Mutations in an antibody Fv against a CPCC family cysteine-rich protein

The target is a CPCC family cysteine-rich protein from Negativicutes; the chain shown may be one domain of it.

Target sequence: MVENNEILVPCPCCGEGKVESGHQYDVCMVCHWEDDPLQFEHPDYKGGANQMSLNEAREAHKRGEKTK
Starting binder, an antibody Fv with VH and VL each numbered sequentially along its own chain: VH: QVQLVQSGAEVKKPGASVKVSCKASGYTFTDSLIHWVRQAPGQRLEWMGDISAASGYTGYNQKFKGRVTITRDTSASTAYMELSSLRSEDTAVYYCARQDIIRIDSWGQGTLVTVSS VL: DIVMTQSPLSLPVTPGEPASISCRSRQSLLQSNGNNRLAWYLQKPGQSPQLLIYKGSNRFSGVPDRFSGSGSGTDFTLKISRVEAEDVGVYYCFQTFTGSRTFGGGTKLEIK

Computed backbone of the complex, before any changes:
């Protein structure tokens, strides 16, 4: 049953999991990426909610490695 | 109906390890994060870490990093938490809890781990 | 870690009367979409926690409507309009805004 008015979008790191829209620090249930709006807007930025940048995490996920 | 059933109480000596299991039913196990939370006697709840049931990727509270290992077995719909190098301060009730996309909405019954000489 | 402070620590209430529990975070929990990353749990004596409120004010399924959550940013309130005997236990606020998850210290609700 659809809850209320949540809008779900693909995780910006893996594209497989879902997070709420708006990049609101949701943790992806698939790749464990934390959806930090700064790291989304600046995909090479390290040291936000995640130690890796978004681009680093995307590459790590493609290789089957953990994201941080 | 979501259900999380944990393994039974444990009594351990200092320096030993304990592994607590958390079997999930009533939903698709891989559509969740499983959290581990403990509560020492008379103390507040304390988050230890979590795991993606789908990928096995984990996040840990820095306080426990190095002593806690969280794993899962998708074929058994079961998550595990192992705490090593036990101390008397680790005497607590250990809970698993399920998170969907939005919220942590289901908790296991708790597993008492007693560490004494 | 985001420090979460609850007050009061103990709250004796006469049955049928209202109760109000405060939770304050050191950092704002407000998302840009207007939702707060704040939940309320009740732990009844001898039981595991149960979810009452999520996103600051959303009542979880099956929770009686006498429970309501309000507040935003750093200041949050859980209200019980008419306390019943089954409401006894420790109430925790809990944040998942970023990084670590942290619980408040708890508020023990008891019948006087």
């Amino acid at each position: 049953m659809v809850e209320n008015n949540e809008i779900l979008v693909p995780c910006p790191c893996c594209g497989e999991g879902k997070v709420e829209s708006g990049h609101q620090y949701d943790v992806c249930m698939v790749c464990h990426w934390e959806d930090d709006p700064l790291q989304f807007e600046h995909p090479d930025y390290k040291g936000g909610a995640n130690q890796m940048s978004l681009n680093e995490a995307r590459e790590a996920h493609k290789r089957g490695e953990k994201t941080k | 109906q979501v259900q999380l059933v944990q393994s039974g109480a444990e009594v351990k000596k200092p320096g030993a390890s304990v592994k607590v299991s958390c079997k999930a039913s009533g939903y698709t196990f891989t559509d969740s994060l499983i959290h581990w939370v403990r509560q020492a006697p008379g103390q507040r709840l304390e988050w230890m870490g979590d795991i993606s049931a789908a990928s096995g990727y984990t996040g840990y509270n820095q306080k426990f990093k190095g002593r806690v290992t969280i794993t899962r077995d998708t074929s058994a719909s079961t998550a595990y938490m192992e705490l090593s190098s036990l101390r008397s301060e680790d005497t607590a009730v250990y809970y698993c809890a399920r998170q969907d996309i939005i919220r942590i909405d289901s908790w296991g019954q708790g597993t008492l781990v007693t560490v004494s000489s | 870690d985001i420090v979460m402070t609850q007050s009061p620590l103990s709250l004796p209430v006469t049955p049928g009367e209202p109760a109000s529990i405060s939770c304050r975070s050191r950092q704002s929990l407000l998302q840009s979409n207007g939702n707060n990353r704040l939940a309320w749990y009740l732990q009844k004596p001898g039981q595991s926690p149960q979810l009452l409120i999520y996103k600051g004010s959303n009542r979880f399924s099956g929770v009686p409507d006498r429970f309501s959550g309000s507040g935003s940013g750093t200041d949050f309130t859980l209200k019980i309009s008419r306390v019943e005997a089954e409401d006894v236990g420790v109430y925790y606020c809990f944040q998942t805004f970023t990084g670590s998850r942290t619980f408040g210290g708890g508020t023990k609700l008891e019948i006087k």

Every structure and every binding effect described here is computed, not measured, and any of them could be wrong.

The first variant carries three mutations: Y to I at position 57 of VH, Q to N at position 31 of VL, and Y to S at position 54 of VL. In the starting design, VH Y57, in CDR-H2, packs on the target's C31, H32, E65 and K66 and hydrogen-bonds to the backbone of E65. VL Q31, in CDR-L1, packs on the target's Q24 and hydrogen-bonds to its backbone. VL Y54, in the framework, only grazes the target's E3. The likely effect of the three together is that binding gets stronger, so this variant becomes the baseline. I57 keeps its packing on C31, H32 and K66 but loses the bond to E65, N31 still bonds to Q24, and S54 remains marginal. VH R103 now also reaches the target's E6. The gain cannot be assigned to any one mutation, and the contacts do not settle it.

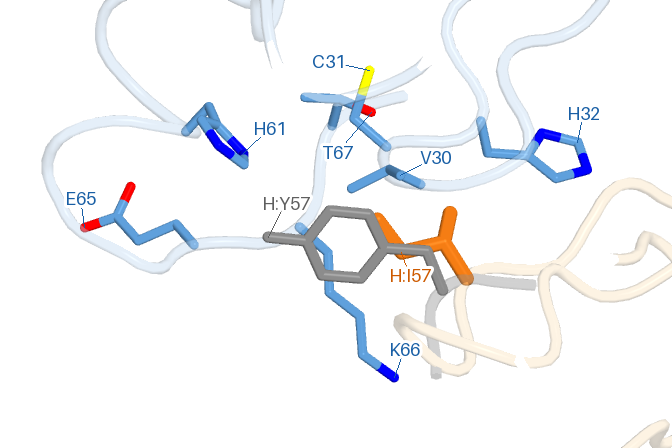
VH Y to I at position 57, with the old side chain in gray, the new one in orange and the target's residues, including C31, H32, E65 and K66, in blue. Dashes in these pictures mark polar contacts in a single prediction; only those that persist from model to model count as bonds in the text.

The next variant has a single mutation, R to E at position 37 of VL. R37 sits in CDR-L1, where it forms a salt bridge with the target's D26 and hydrogen-bonds to the backbone of Q24. This mutation appears to impair binding to the target severely, by prediction, and the baseline stands. The model does not place E37 reliably, so its new contacts cannot be read. A plausible reason is charge: E is negative, as D26 is, so attraction would give way to repulsion.

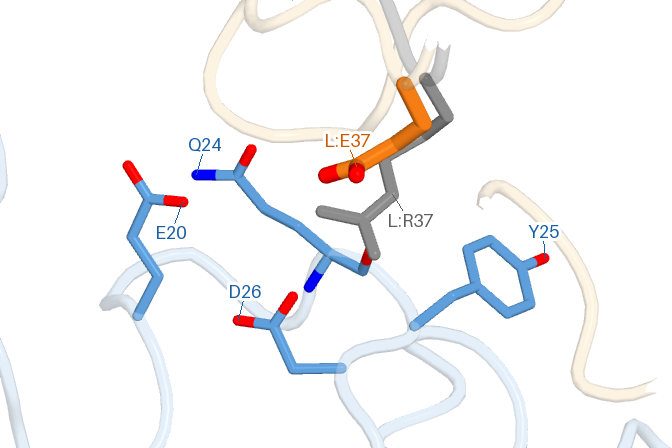
VL R to E at position 37, laid onto the earlier design's pose, with the target's Q24 and D26 among the residues drawn.

Three VL mutations come next: N to D at position 35, S to T at position 61, and R to F at position 101. N35, in CDR-L1, packs on the target's Q24 and hydrogen-bonds to it. S61, in CDR-L2, has no lasting contact with the target. R101, in CDR-L3, forms a salt bridge with the target's E34. Probably, this combination leaves the binder holding the target less tightly, and the baseline is kept. The new side chains have no dependable placement. F cannot form a salt bridge with E34, which may contribute, but the three effects are not separated.

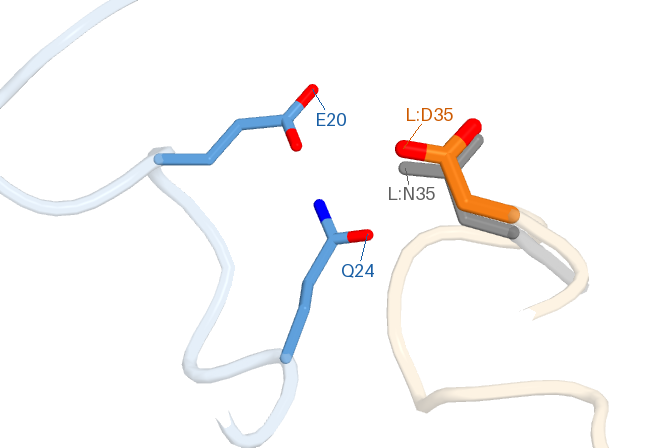
VL N to D at position 35, laid onto the earlier design's pose, with the target's E20 and Q24.

Another variant pairs R to Y at position 103 of VH with F to Y at position 97 of VL. In the baseline, R103, in CDR-H3, forms salt bridges with the target's E3 and E6 and hydrogen-bonds to the backbone of M1. F97, in CDR-L3, packs on the target's Y25. Scored as a pair, the predicted verdict is strongly detrimental, and the baseline is unchanged. Neither new residue is positioned with confidence. Y lacks the positive charge that R offers to E3 and E6, a likely cost, though the part played by F97Y remains unknown.

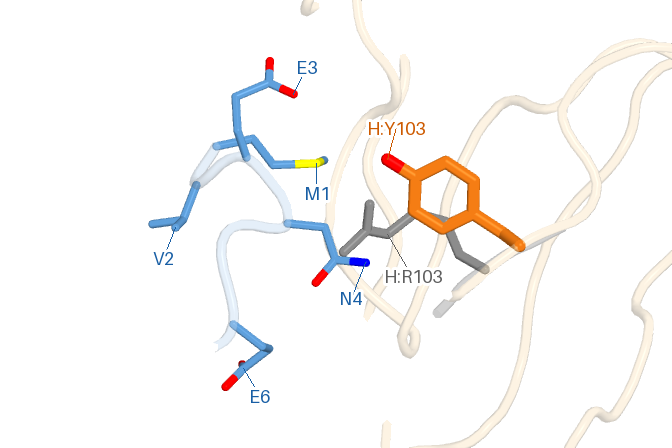
VH R to Y at position 103, with the target's M1, E3 and E6 among the residues drawn.

The next pair is D to N at position 50 of VH and K to R at position 55 of VL. D50, in CDR-H2, packs on the target's H32 and hydrogen-bonds to it. K55, in CDR-L2, forms salt bridges with the target's E6 and E20. Predicted effect on the binder's hold on the target: much looser. The mutations are not carried forward, and their contacts cannot be modelled reliably. R keeps the positive charge of K, while N gives up the negative charge of D, so the loss at position 50 is easier to rationalize. That is an inference, since the pair was not split.

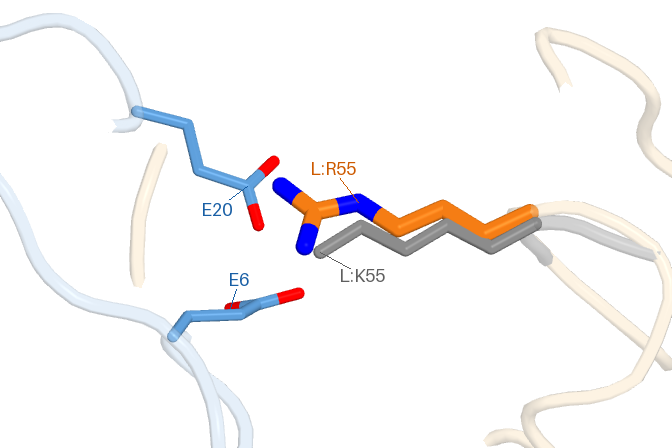
VL K to R at position 55, laid onto the earlier design's pose, with the target's E6 and E20.

Position 103 of VH is then changed alone, from R to P. The residue being replaced is the one that bridges to the target's E3 and E6 and bonds to the backbone of M1. Applied to this binder, the mutation is predicted to be detrimental to binding the target, and R103 stays in the baseline. The pose around P103 is uncertain. P is uncharged, so it cannot replace the salt bridges, which probably accounts for at least part of the loss.

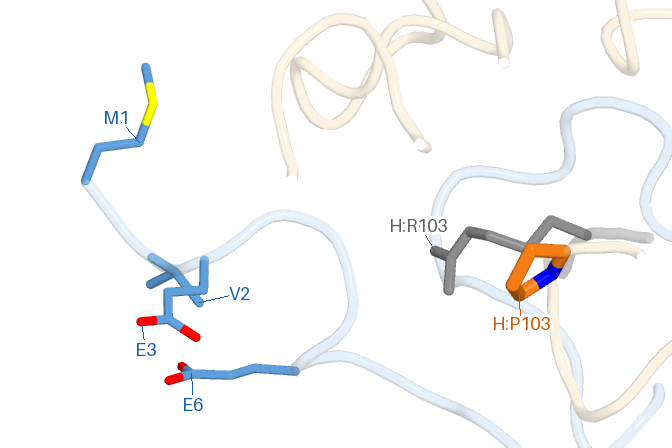
VH R to P at position 103, with the target's M1, V2, E3 and E6.

A triple variant follows: D to L at position 50 of VH, N to Q at position 35 of VL, and K to N at position 55 of VL. These residues meet, respectively, the target's H32, its Q24, and its acidic pair E6 and E20. The likely effect of the combination is that binding gets much weaker, and the baseline remains. No trustworthy contacts are available for the new side chains. L and N both remove charges that face polar or charged target residues, a reasonable explanation that still leaves the share of each mutation open.

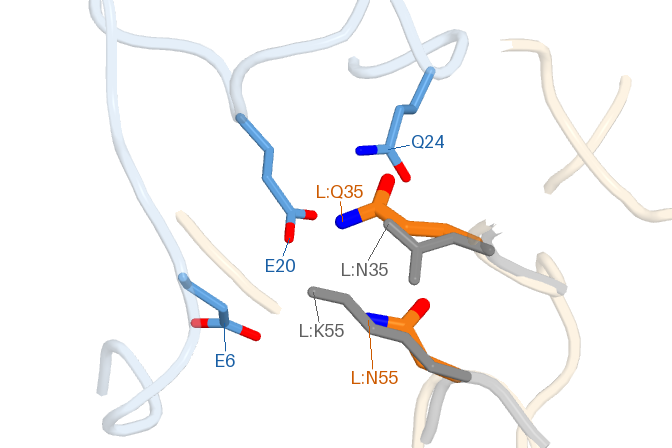
VL N to Q at position 35 and K to N at position 55, laid onto the earlier design's pose, with the target's E6, E20 and Q24.

The next variant changes I to Y at position 57 of VH, returning the original residue, and T to G at position 98 of VL. I57 packs on the target's C31, H32 and K66, while T98, in CDR-L3, packs on Y25. Together these mutations appear to improve binding to the target greatly, by prediction, and the variant becomes the new baseline. Y57 keeps the packing and regains its hydrogen bond to the backbone of E65, whereas G98 has only faint contact with the target. VL N31 now bonds to the backbone of H23 rather than to Q24, and VH R103 keeps E6 but loses E3. The polar group of Y, absent from I, may help, but the contribution of G98 is not isolated.

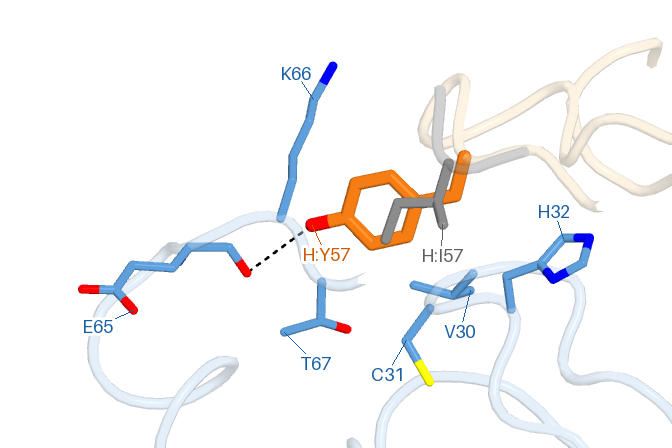
VH I to Y at position 57, with the target's C31, H32, E65 and K66 among the residues drawn.

Two VH mutations are then combined: G to N at position 59 and D to E at position 100. G59, in CDR-H2, lies at the margin of the target's H32. D100, in CDR-H3, hydrogen-bonds to the backbone of M1. Probably, the pair leaves the binder holding the target far less tightly, so the baseline is retained. Neither replacement has a reliable pose. E has the same charge as D but is longer, and N is bulkier than G; a poorer fit is possible, though the contacts cannot confirm it.

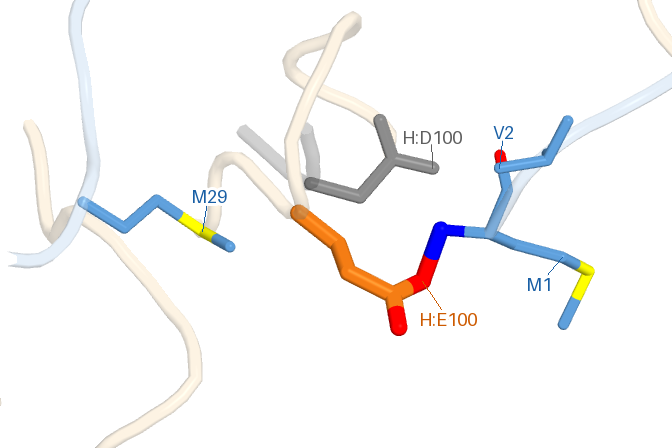
VH D to E at position 100, with the target's M1, V2 and M29.

The following variant is R to D at position 103 of VH. In the current baseline, R103 forms a salt bridge with the target's E6 and hydrogen-bonds to the backbone of M1. Scored alone, this mutation gets a predicted verdict of strongly detrimental, and it is dropped. D103 is not confidently placed. Its negative charge would probably repel E6 where R attracted it.

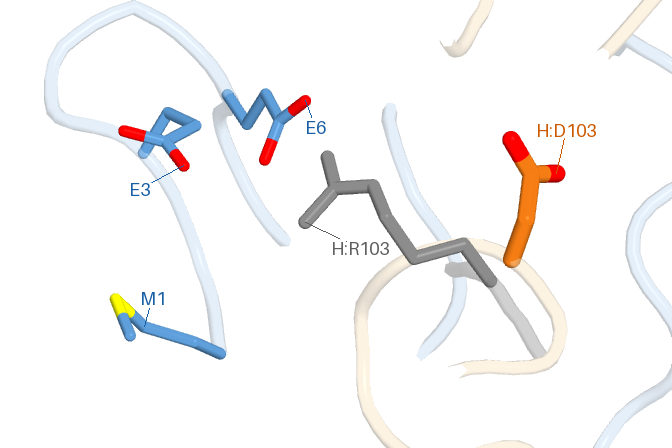
VH R to D at position 103, laid onto the earlier design's pose, with the target's M1, E3 and E6.

Next comes A to P at position 53 of VH, in CDR-H2, a residue with no lasting contact with the target. The predicted effect on the binder's hold on the target is a tighter one, and P53 joins the baseline. P53 makes no lasting contact either; the changes are at its neighbors. S52 now hydrogen-bonds to the backbone of C28 instead of M29 and packs on the M29 side chain, while A54 packs on V30. P is more rigid than A, so it may favor a loop shape that suits these neighbors.

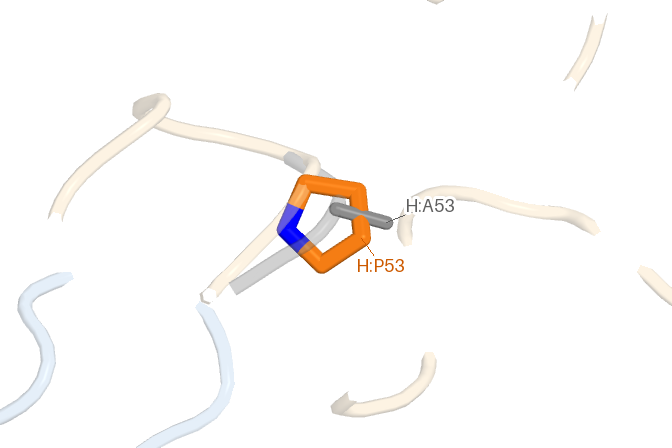
VH A to P at position 53, with no target residue close enough to be drawn.

R to K at position 103 of VH is tested on this new baseline, where R103 still pairs with the target's E6 and the backbone of M1. Applied to this binder, the mutation is predicted to be highly detrimental to binding the target, and R103 remains. K103 keeps the salt bridge with E6 but not the bond to M1. D100 also loses its bond to M1, and S52 returns to the backbones of M29 and V30. Positive charge alone therefore seems insufficient here; the broader hydrogen-bonding ability of R may matter too.

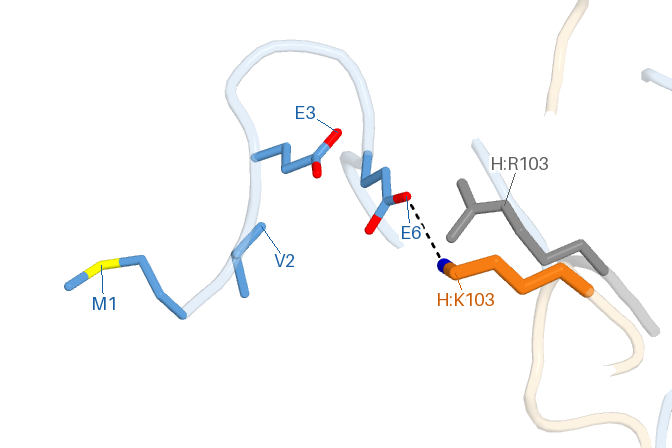
VH R to K at position 103, with the target's M1, V2, E3 and E6.

Another single mutation is Y to R at position 57 of VH, where Y packs on the target's C31, H32 and K66 and bonds to the backbone of E65. Its likely effect is that binding gets much weaker, and the baseline is kept. R57 is not short of partners: it bonds to H61 and to the backbones of C31 and E65, and packs on C31, H32 and T67. It loses the packing on K66, however, and a positive charge near that lysine is probably unfavorable.

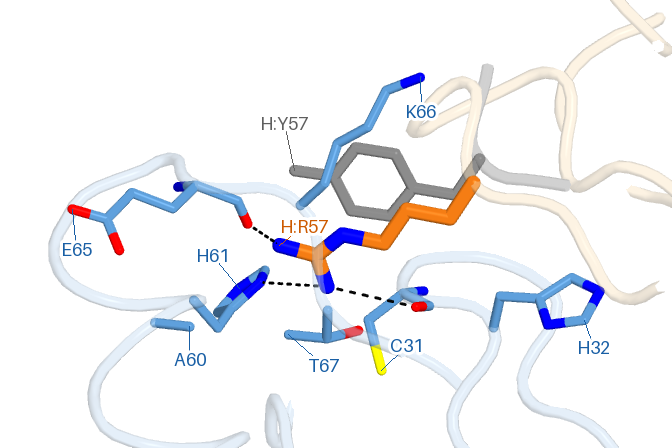
VH Y to R at position 57, with the target's C31, H32, H61, E65, K66 and T67 among the residues drawn.

The next variant joins A to M at position 54 of VH with S to F at position 32 and F to L at position 97 of VL. A54 packs on the target's V30, S32 lies just within reach of P37, and F97 packs on Y25. The combination appears to impair binding to the target severely, by prediction, and is not adopted. M54 and L97 keep their partners, and F32 gains packing on G22, H23 and P37. Elsewhere, VL N31 loses its bond to the backbone of G22 and VH D105 its bond to that of M1. The added bulk may be accommodated at the expense of such polar contacts, but which mutation is responsible is unclear.

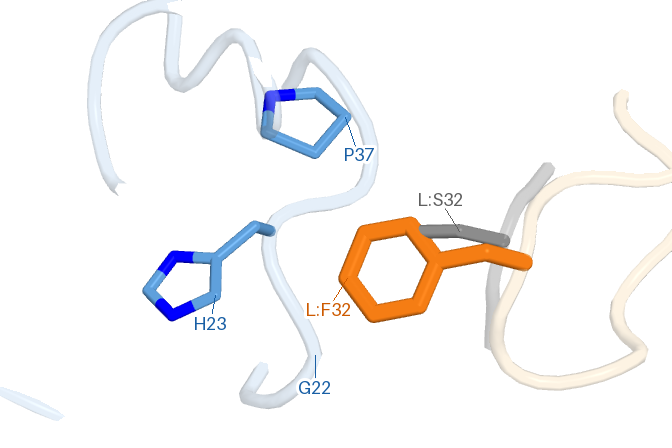
VL S to F at position 32, with the target's G22, H23 and P37.

Y to I at position 57 and R to K at position 103, both in VH, are now combined. The baseline residues contact, respectively, the C31, H32, K66 and E65 region of the target, and E6 with the backbone of M1. Probably, this pair leaves the binder holding the target far less tightly, and the baseline stands. I57 keeps its packing but loses the bond to E65; K103 keeps E6 but loses M1. Because K103 alone is already predicted to be very costly, the result does not show how much I57 adds.

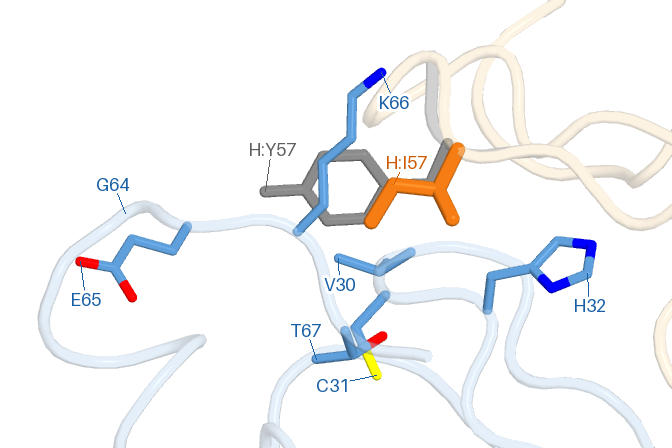
VH Y to I at position 57, with the target's C31, H32, E65 and K66 among the residues drawn.

A further triple variant has Y to R at position 57 and I to H at position 102 of VH, with F to W at position 97 of VL. I102, in CDR-H3, packs on the target's V2, E6, L8 and E20; Y57 and F97 hold their usual places against the target's K66 region and Y25. Scored together, they receive a strongly detrimental predicted verdict, and none is carried forward. R57 packs on C31, H32 and T67, H102 bonds to E6 but gives up V2 and L8, and W97 still packs on Y25. R57 alone is already predicted to be harmful; the more polar H may add to the loss by leaving greasy neighbors uncovered.

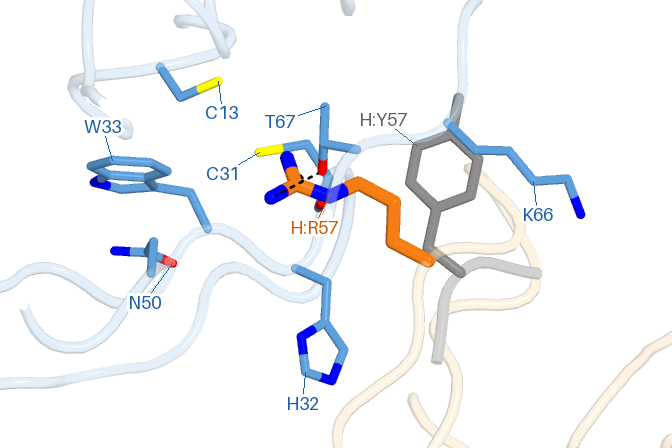
VH Y to R at position 57, with the target's C31, H32, K66 and T67 among the residues drawn.

The next variant pairs D to N at position 100 of VH with R to F at position 101 of VL. D100 bonds to the backbone of the target's M1, and R101 forms a salt bridge with E34. Predicted effect on the binder's hold on the target: much looser, so the baseline is unchanged. The binder settles in a different pose, with N100 merely near the target's I7 and F101 packing on L8 and K18. F cannot keep the salt bridge with E34, which may help explain the shift, but the two mutations are not separated.

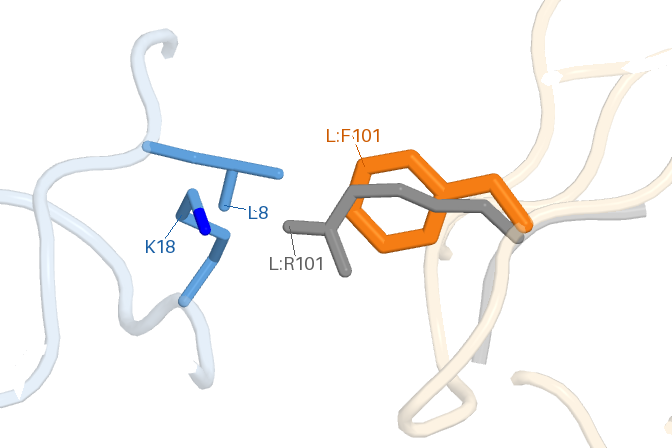
VL R to F at position 101, with the old binder laid onto the new pose and the target's L8 and K18.

The overall best is therefore the variant that introduced P53 in VH. It differs from the start by that mutation and by N31, S54 and G98 in VL, and its binding is predicted to be much stronger than the starting design's.

Final binder sequence: VH: QVQLVQSGAEVKKPGASVKVSCKASGYTFTDSLIHWVRQAPGQRLEWMGDISPASGYTGYNQKFKGRVTITRDTSASTAYMELSSLRSEDTAVYYCARQDIIRIDSWGQGTLVTVSS VL: DIVMTQSPLSLPVTPGEPASISCRSRQSLLNSNGNNRLAWYLQKPGQSPQLLISKGSNRFSGVPDRFSGSGSGTDFTLKISRVEAEDVGVYYCFQTFGGSRTFGGGTKLEIK

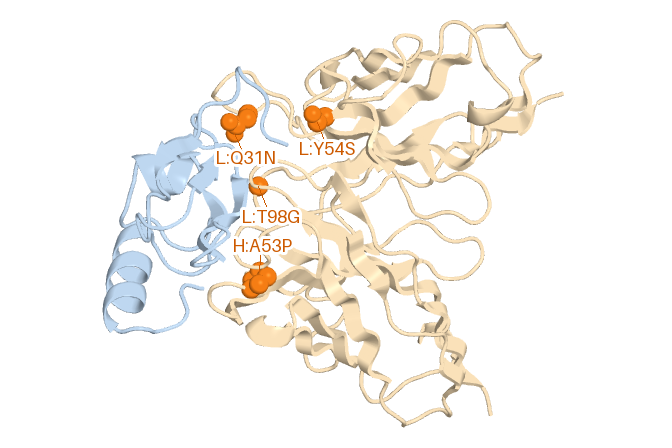
The whole final complex, with the target in pale blue, the binder in pale orange and the side chains that differ from the start as orange spheres.

What the predictions favor against this target is a binder that matches its charges and covers its small greasy patches. The clearest position is VH 103, which wants R: P, D and K are each predicted to be worse alone, so a positive charge facing E6 helps but does not suffice. VL 37 also favors a positive residue opposite D26, and E is to be avoided. VH 57 favors Y over R; I is less clear, because it was always changed alongside other residues. P at VH 53 is favored although it makes no lasting contact itself, a reminder that a loop residue can act through its neighbors.

Other lessons are more tentative, since they rest on combined mutations. It seems prudent to keep D at VH 50 near H32, D at VH 100 near M1, K at VL 55 facing E6 and E20, N at VL 35 against Q24, and R at VL 101 facing E34. Greasy I at VH 101 and 102 suits the area around L8, and aromatic F at VL 97 suits Y25. What to avoid is reversing or deleting a charge that faces an opposite one, placing positive charge beside K66, and assuming that more contacts mean tighter binding: R57 and F32 both found new partners in variants predicted to bind much less well.